Tuning an antibody against a bacterial DUF7660 protein

The target is a bacterial DUF7660 domain-containing protein, and the sequence used here may be just one domain of it. The binder is an antibody Fv.

Target sequence: MDLHEQLAEVMDATTFLAFVHALAADKRANNAWENTNVEAFLDAAIAWAEVSEFGIRQGLSPSNPWAQFATFLYCGKIYE

Starting design: VH: EVQLVESGGGLVQPGGSLRLSCAASGFTDSLGKIHWVRQAPGKGLEWVARIDPEDNSKRYADSVKGRFTISADTSKNTAYLQMNSLRAEDTAVYYCSRKIHEGGRMQEVWGQGTLVTVSS VL: DIQMTQSPSSLSASVGDRVTITCRASQDIIFFLAWYQQKPGKAPKLLIYSASILESGVPSRFSGSRSGTDFTLTISSLQPEDFATYYCQQSEDYPYTFGQGTKVEIK

Here is the predicted structure of the unmutated complex.
């Protein structure tokens, strides 16, 4: 299961939840996370969302908010 | 203004040890994540190690694993790089950098570098 | 390890020129790429992070873009202070590898 592939496929609640399941499994199986406590995870996701216009500045579309939310969570993992 | 000052570089023989320090000042929040990056003379940049003082998690480049140890003393706002079993290829200027978010923007500050020379 | 292939290795340009430098990642890194400027005897300076977001205080003539695994740094109108070496760095997975650098020289 490739997190990048699942993130790219996010378009609705079903594909979003599939991504979040994969992200949770990644945490359990992989300790390469940059942000390893809840406060750091949320701070990183917020920082990304604020500077990127919730990913619009990086090509995300407001017509697909599920991809924006999934990218938000992914940034919680590794946004420094 | 945030400042980082590296120290502890010098001339050492192969197999020797040095301890580098990265002293940070000019901020009121946490020390943040501290990275070490090195640059051999006339060469490009190479990432070496990172510590997150919040959870004491550490990461190393394969070229230094088992020989280098990164640590931090948050009471002194200082990170350290203990370098053991030094080799000629470890000769480089060693920079530390600090990463932190402020108002939703990444802020990143670098020190001036400290030269490590490993030579017989 | 993720390899970052930077091109060109060097270029000569005049003040006012538009300059483009590219990095290609050996695998998908999404937007987790930074651009640095380094002048001789100085530490690297962050210009752009997350592929396209300007660091505070960096002039707007600098911009970054992404197409798949190809990343571009653009200087829209080169200034005298822009003659330096530029590096990309990925931060998607450890080790956080750099490109080999692009030296921008005065013509």
């Amino acid at each position: 299961m490739d997190l990048h592939e699942q993130l790219a496929e996010v378009m609705d609640a079903t594909t979003f939840l599939a991504f979040v399941h994969a992200l949770a499994a990644d945490k359990r199986a992989n300790n390469a996370w940059e942000n390893t406590n809840v406060e750091a995870f949320l701070d990183a996701a917020i920082a990304w969302a604020e500077v990127s216009e919730f990913g619009i500045r990086q090509g995300l579309s407001p017509s697909n908010p599920w991809a924006q939310f999934a990218t938000f969570l992914y940034c919680g993992k590794i946004y420094e | 203004e945030v400042q980082l000052v590296e120290s502890g570089g010098g001339l050492v023989q192969p197999g020797g040890s040095l301890r580098l320090s990265c002293a940070a000042s000019g901020f009121t929040d946490s020390l943040g994540k501290i990275h070490w990056v090195r640059q051999a003379p006339g060469k490009g940049l190479e990432w070496v190690a990172r510590i997150d003082p919040e959870d004491n998690s550490k990461r190393y480049a394969d070229s230094v694993k088992g020989r280098f140890t990164i640590s931090a003393d948050t009471s002194k706002n200082t990170a350290y790089l203990q370098m053991n079993s030094l080799r000629a290829e470890d000769t480089a200027v060693y920079y530390c950098s600090r990463k932190i978010h402020e108002g939703g923007r990444m802020q990143e500050v670098w020190g001036q570098g400290t030269l490590v020379t490993v030579s017989s | 390890d993720i390899q970052m292939t930077q091109s060109p290795s060097s270029l000569s340009a005049s003040v006012g020129d538009r300059v483009t430098i590219t990095c290609r990642a050996s695998q998908d890194i999404i937007f987790f790429l930074a651009w640095y400027q380094q002048k001789p005897g100085k530490a690297p300076k962050l210009l752009i992070y997350s592929a396209s977001i300007l660091e505070s205080g960096v002039p707007s003539r600098f911009s970054g873009s992404r197409s798949g695994t190809d990343f571009t740094l653009t200087i829209s109108s080169l200034q005298p202070e822009d003659f330096a070496t530029y590096y990309c760095q990925q931060s998607e997975d450890y080790p956080y590898t750099f490109g080999q650098g692009t030296k921008v020289e005065i013509k």

The site combines a helical surface, including H4, W48, Q58 and Y74, with the loop from A32 to N37 and the terminal Y79 and E80. Antibody residues are marked HC (heavy chain) or LC (light chain) and numbered sequentially along each chain; unmarked residues belong to the target.

All structures and effects on binding are computed, not measured. Each step is compared with the parent sequence, the best design up to that point.

1. HC G103H with HC G104N is predicted to be neutral. Both CDR-H3 glycines only graze the target near E50. HC N104 settles against I46 and E50, while HC H103 finds no lasting partner. The added contact brings no clear advantage, and the parent sequence stays.

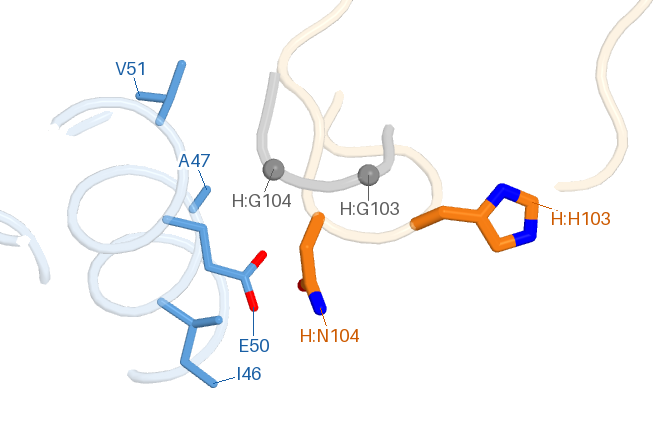
HC G103H and G104N near target I46, A47, E50 and V51, with old side chains in gray, new ones in orange and target residues in blue. Only one of the repeated predictions is pictured each time, with dashes for its possible hydrogen bonds; the text goes by what most predictions agree on, which may be fewer bonds.

2. HC K99E and LC S50P together are expected to hurt. HC K99 forms a salt bridge with E80, so glutamate puts two negative charges side by side, and HC H35 also loses its hydrogen bond to E80. LC P50 keeps the backbone hydrogen bond to Q58 and adds contact with Y79. Charge repulsion is the likelier culprit, and both substitutions are dropped.

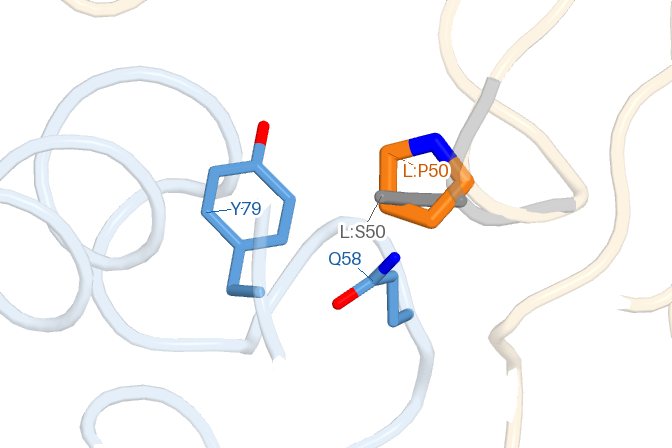
LC S50P beside target Q58 and Y79.

3. Pairing HC G103H with LC D28T comes out behind in the prediction. HC 103 hardly reaches E50 as either residue. In CDR-L1, LC D28 rests against H4, which threonine only brushes, and LC F32 loses contact with Y74. A looser hold on this helical patch may explain the setback.

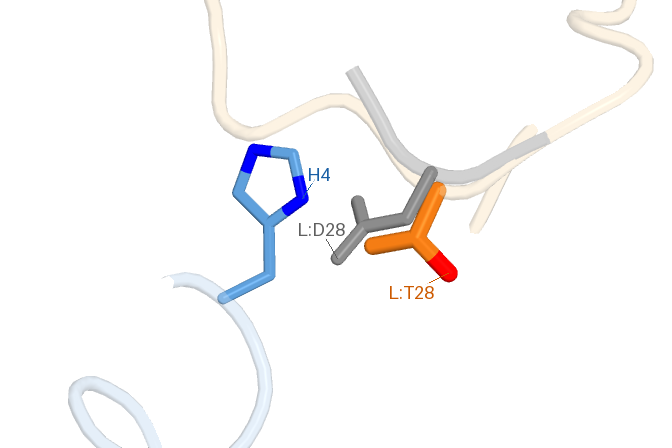
LC D28T next to target H4.

4. LC S52W plus LC D93W is predicted to be strongly deleterious. The original residues sit at the rim, LC S52 near R57 and Q58, and LC D93 near A32. Two tryptophans may be too bulky there, but the complex cannot be modelled reliably, so no contacts support that explanation.

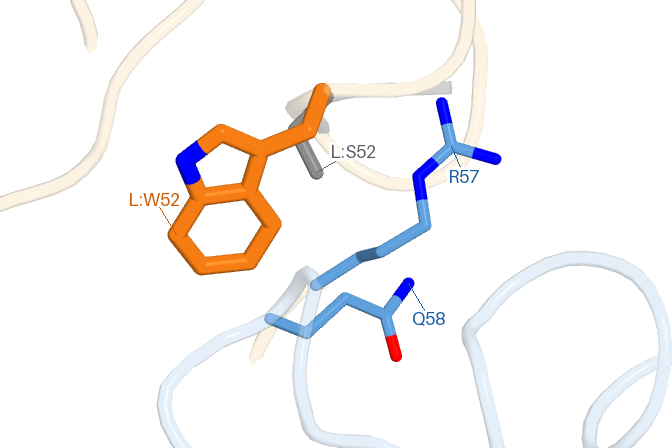
LC S52W with target R57 and Q58.

5. LC I30L and LC Y94F are predicted to strengthen binding greatly. Leucine keeps isoleucine's contacts with H4 and Y74. In CDR-L3, LC F94 gives up the tyrosine's hydrogen bond to E34 and lies against A32 and E34, while HC D55 and HC R59 gain hydrogen bonds to the backbone of T36 and W33. The loop may be better seated, though neither substitution can be credited alone. This becomes the parent sequence.

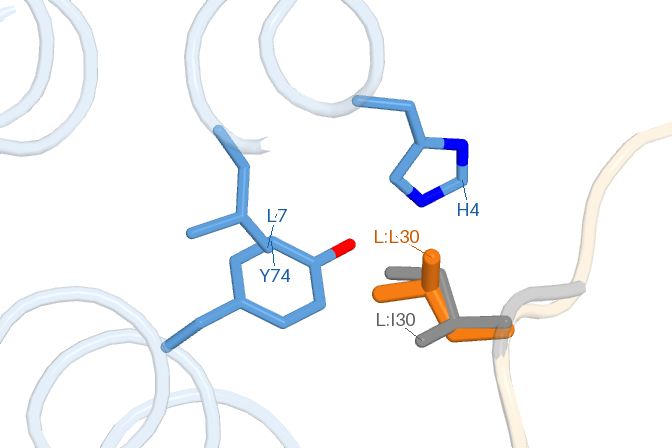
LC I30L among target H4, L7 and Y74.

6. The prediction puts HC H101Y with LC D28T behind. HC H101 nestles among A47, Y79 and E80, hydrogen bonding to the E80 backbone. Tyrosine shifts toward E50 and V51 and bonds to E50 instead. LC T28 still touches H4 but loses a backbone hydrogen bond to it. Either loss could matter, and neither substitution is kept.

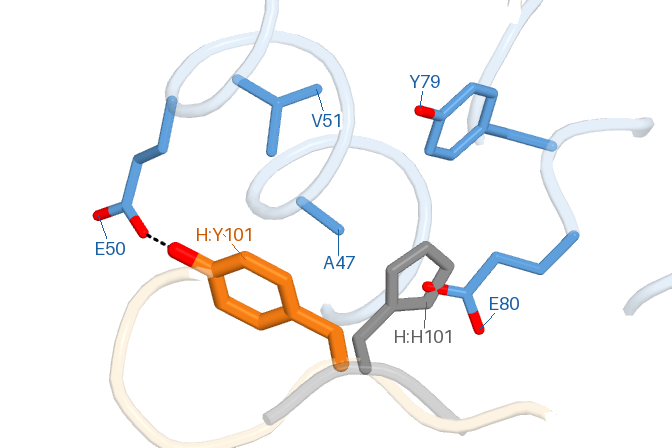
HC H101Y with target A47, E50, V51, Y79 and E80.

7. HC H101N and LC F31Y are expected to hurt considerably. The asparagine leaves A47, Y79 and E80 for D43. LC F31 fits against W48, Q58, T71 and C75, whereas tyrosine keeps only Q58, bonding to its backbone. The new hydrogen bonds apparently do not repay the lost packing.

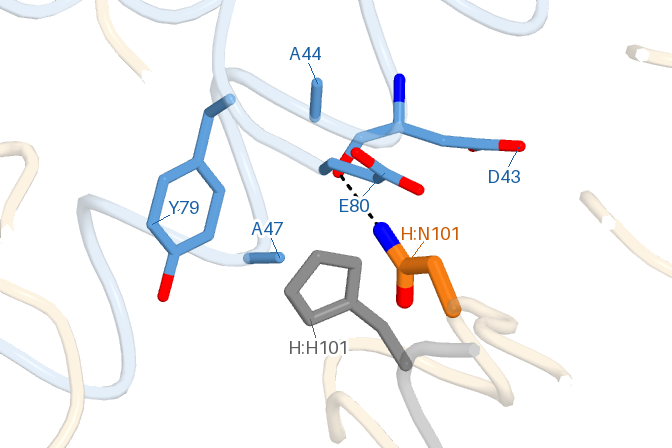
HC H101N near target D43, A44, A47, Y79 and E80.

8. Combining HC K99R, HC R105E, LC F31H and LC S91K is predicted to leave binding about the same. HC R99 trades the E80 salt bridge for a hydrogen bond to its backbone, and LC K91, replacing a serine that scarcely touched the target, takes over the bridge. LC H31 retains only Q58, and HC 105 stays peripheral. Gains around E80 may offset the lost packing. The parent sequence stands.

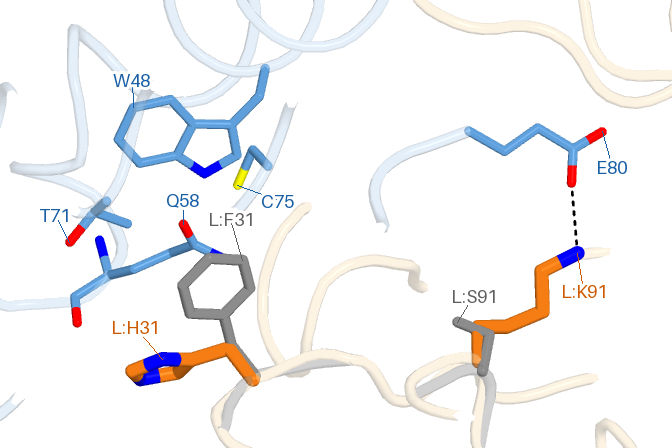
LC F31H and S91K with target W48, Q58, T71, C75 and E80.

9. HC D55Y with HC G104W makes no clear difference in the prediction. In CDR-H2, tyrosine exchanges the aspartate's hydrogen bonds to T36 for bonds to D43 and the A40 backbone, and lies along N37, E39 and A40. HC W104 leans on E50. The extra bulk seems tolerated but unrewarded, and is not carried forward.

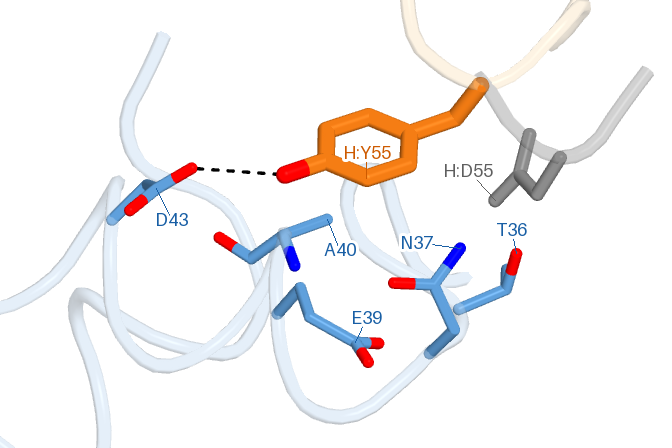
HC D55Y beside target T36, N37, E39, A40 and D43.

10. HC E54D, LC L30V, LC S91G and LC Y96I are predicted to weaken binding sharply. Every side chain shrinks. HC 54 and LC 91 had little contact to lose, but LC V30 now scarcely reaches H4 and Y74. LC I96 cannot make the tyrosine's hydrogen bond to E34, and HC K33 loses its salt bridge there too. Both patches probably suffer.

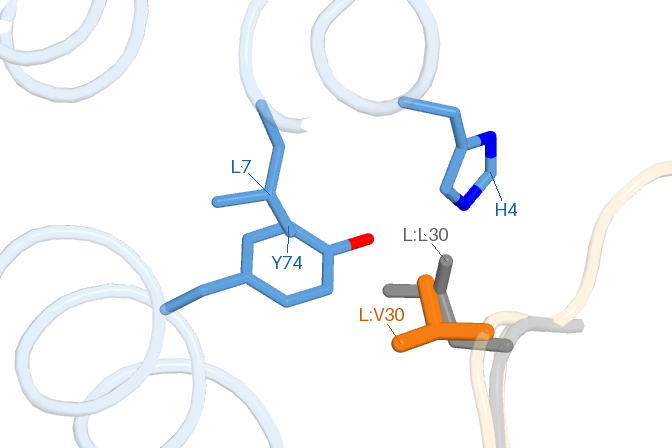
LC L30V among target H4, L7 and Y74.

11. HC G104W and LC E92F come out far behind in the prediction. HC W104 again meets E50. LC F92 covers H4, Y74 and I78 but cannot make the glutamate's hydrogen bonds to H4 and Y74. Since the tryptophan was part of a neutral pair in step 9, suspicion falls on those missing bonds.

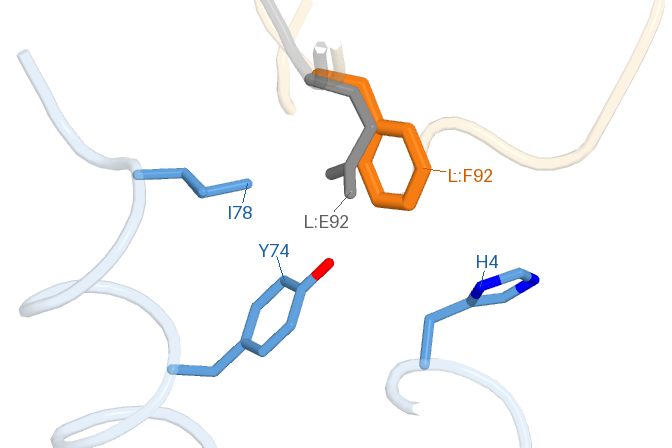
LC E92F against target H4, Y74 and I78.

12. LC E92A with LC F94Y is expected to hurt badly. Alanine loses all steady contact with H4 and Y74. The restored LC Y94 bonds to E34 again but leaves A32, and the loop backbone bonds gained in step 5 disappear. Both substitutions may contribute, and the parent sequence is retained.

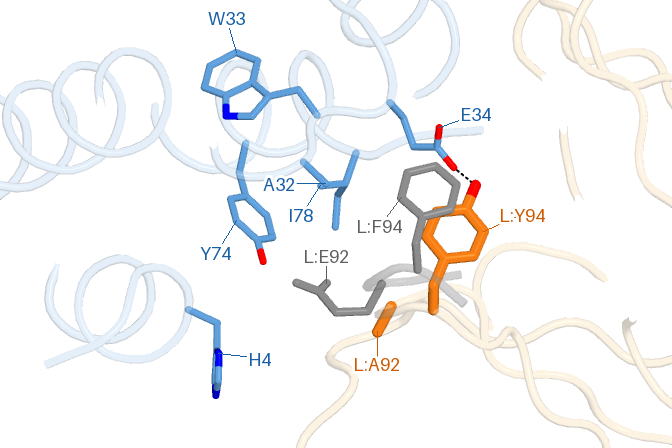
LC F94Y and E92A with target H4, A32, W33, E34, Y74 and I78.

13. Together, HC D52P, LC I53D, LC F94Y and LC Y96A are predicted to be highly deleterious. In CDR-L2, LC D53 gains a salt bridge to R57 but gives up isoleucine's packing against V51 and S52. LC A96 and HC P52 lose touch with E34, and LC Y94 again trades A32 for an E34 hydrogen bond. The new salt bridge appears too little to offset these losses.

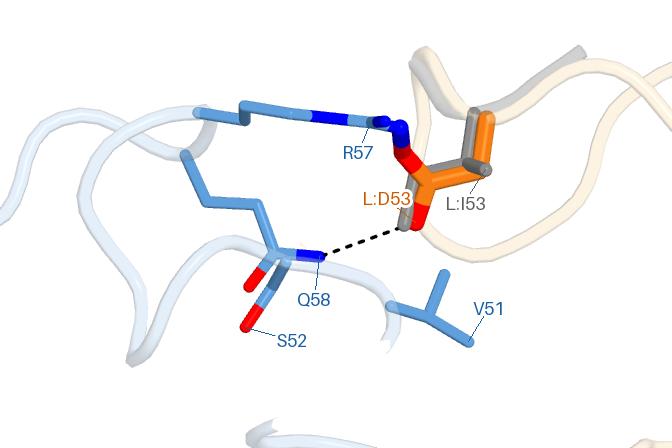
LC I53D near target V51, S52, R57 and Q58.

14. LC S50P and LC Y96R are expected to help. Arginine replaces a hydrogen bond to E34 with a salt bridge, a natural match for this acidic residue. As in step 2, proline keeps the Q58 backbone bond and adds contact with Y79. The charge pairing is a plausible source of the gain, though it is not tested alone. Both enter the parent sequence.

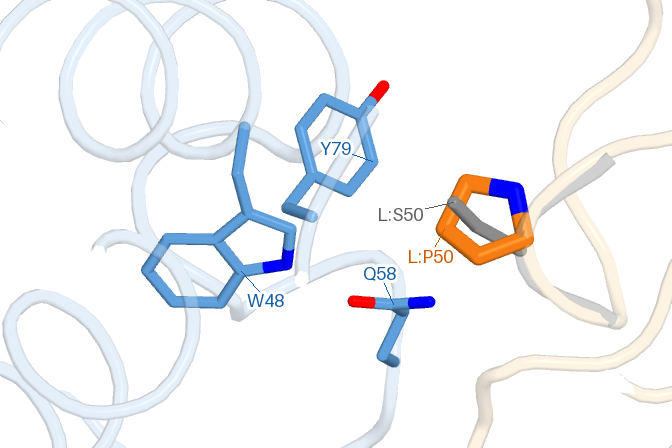
LC S50P with target W48, Q58 and Y79.

15. HC E54Q, LC P50S, LC S52N and LC E92D come out ahead in the prediction. Glutamine removes a negative charge close to E39. LC N52 hydrogen bonds to Q58 and the R57 backbone, which serine only skimmed. The shorter LC D92 preserves the bonds to H4 and Y74, while LC S50 gives back the Y79 contact. Less repulsion and added hydrogen bonding may both help, and all four are carried forward.

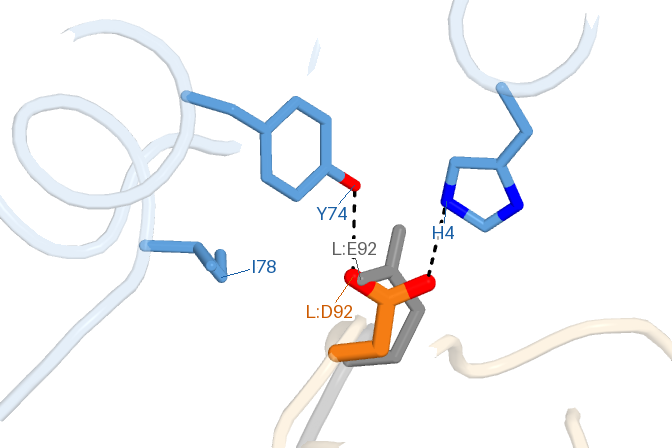
LC E92D beside target H4, Y74 and I78.

16. LC F94R with LC R96F is predicted to weaken binding. The ring and the charge swap places: LC R94 forms the E34 salt bridge and bonds to the A32 backbone, while LC F96 rests on E34. However, HC K33 loses its own bridge to E34, suggesting that the placement of the charge matters. The swap is discarded.

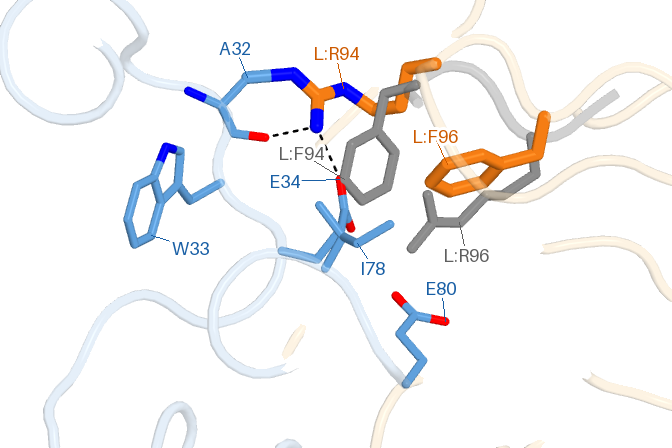
LC F94R and R96F with target A32, W33, E34, I78 and E80.

17. HC K33I, LC D28F, LC F94V and LC R96V fall far behind in the prediction. The substitutions at HC 33 and LC 96 remove their salt bridges to E34, and HC I33 also loses the hydrogen bond to N35. LC V94 reaches only A32, and LC F28 touches H4 without hydrogen bonding. Nonpolar side chains probably leave these polar groups short of partners.

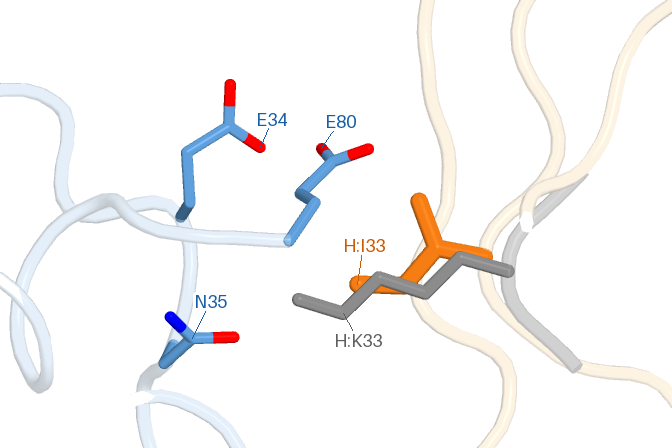
HC K33I near target E34, N35 and E80.

18. HC D55E, LC Y49W, HC K99G and LC F31Y are predicted to be deleterious. HC E55 makes broader contact from N35 to A40, and LC W49, in the framework, moves from V51 to Y79. But HC G99 loses E80, as does the packing from HC K33 and HC H35, and LC Y31 again keeps only Q58. These losses seem to outweigh the gains, so the parent sequence stays.

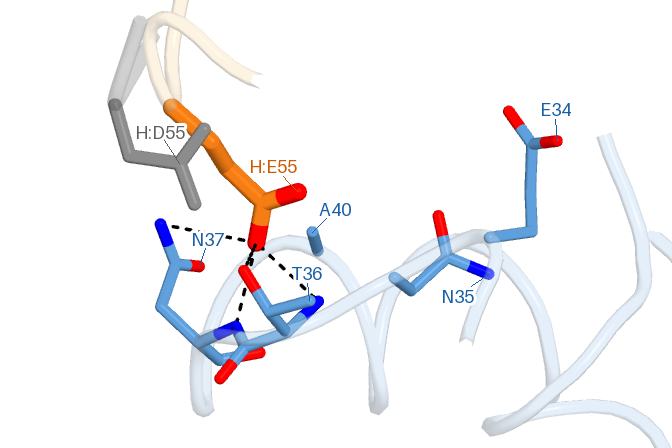
HC D55E along target E34, N35, T36, N37 and A40.

The best design is the one from step 15, confidently modelled and predicted to bind far better than the start. It carries HC E54Q and LC I30L, S52N, E92D, Y94F and Y96R.

Final design: VH: EVQLVESGGGLVQPGGSLRLSCAASGFTDSLGKIHWVRQAPGKGLEWVARIDPQDNSKRYADSVKGRFTISADTSKNTAYLQMNSLRAEDTAVYYCSRKIHEGGRMQEVWGQGTLVTVSS VL: DIQMTQSPSSLSASVGDRVTITCRASQDILFFLAWYQQKPGKAPKLLIYSANILESGVPSRFSGSRSGTDFTLTISSLQPEDFATYYCQQSDDFPRTFGQGTKVEIK

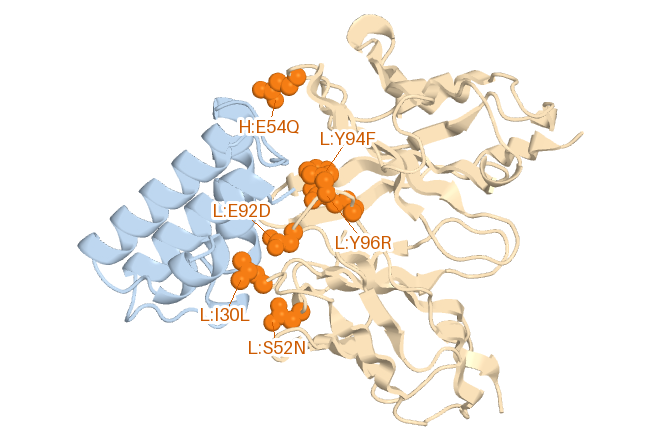
The final complex, with the target in pale blue, the binder in pale orange and side chains that differ from the start as orange spheres.

What does this target want? Substitutions always came in groups, so individual preferences are inferences. At the loop, the predictions favor positive charge around E34, from HC K33, HC R50 and LC R96, with phenylalanine at LC 94 against A32. Near the terminal Y79 and E80, they favor histidine at HC 101 and a basic residue at HC 99.

On the helices, they favor hydrophobic packing from LC L30, F31, F32 and I53, bordered by hydrogen bonds: acidic side chains at LC 28 and LC 92 facing H4, the latter also Y74, and asparagine at LC 52 facing Q58.

They argue against negative charge beside E39 or E80, nonpolar residues at LC 92 or LC 96, tyrosine at LC 31 or LC 94, and paired tryptophans at LC 52 and LC 93. Extra bulk at HC 103 or HC 104 shows no predicted benefit.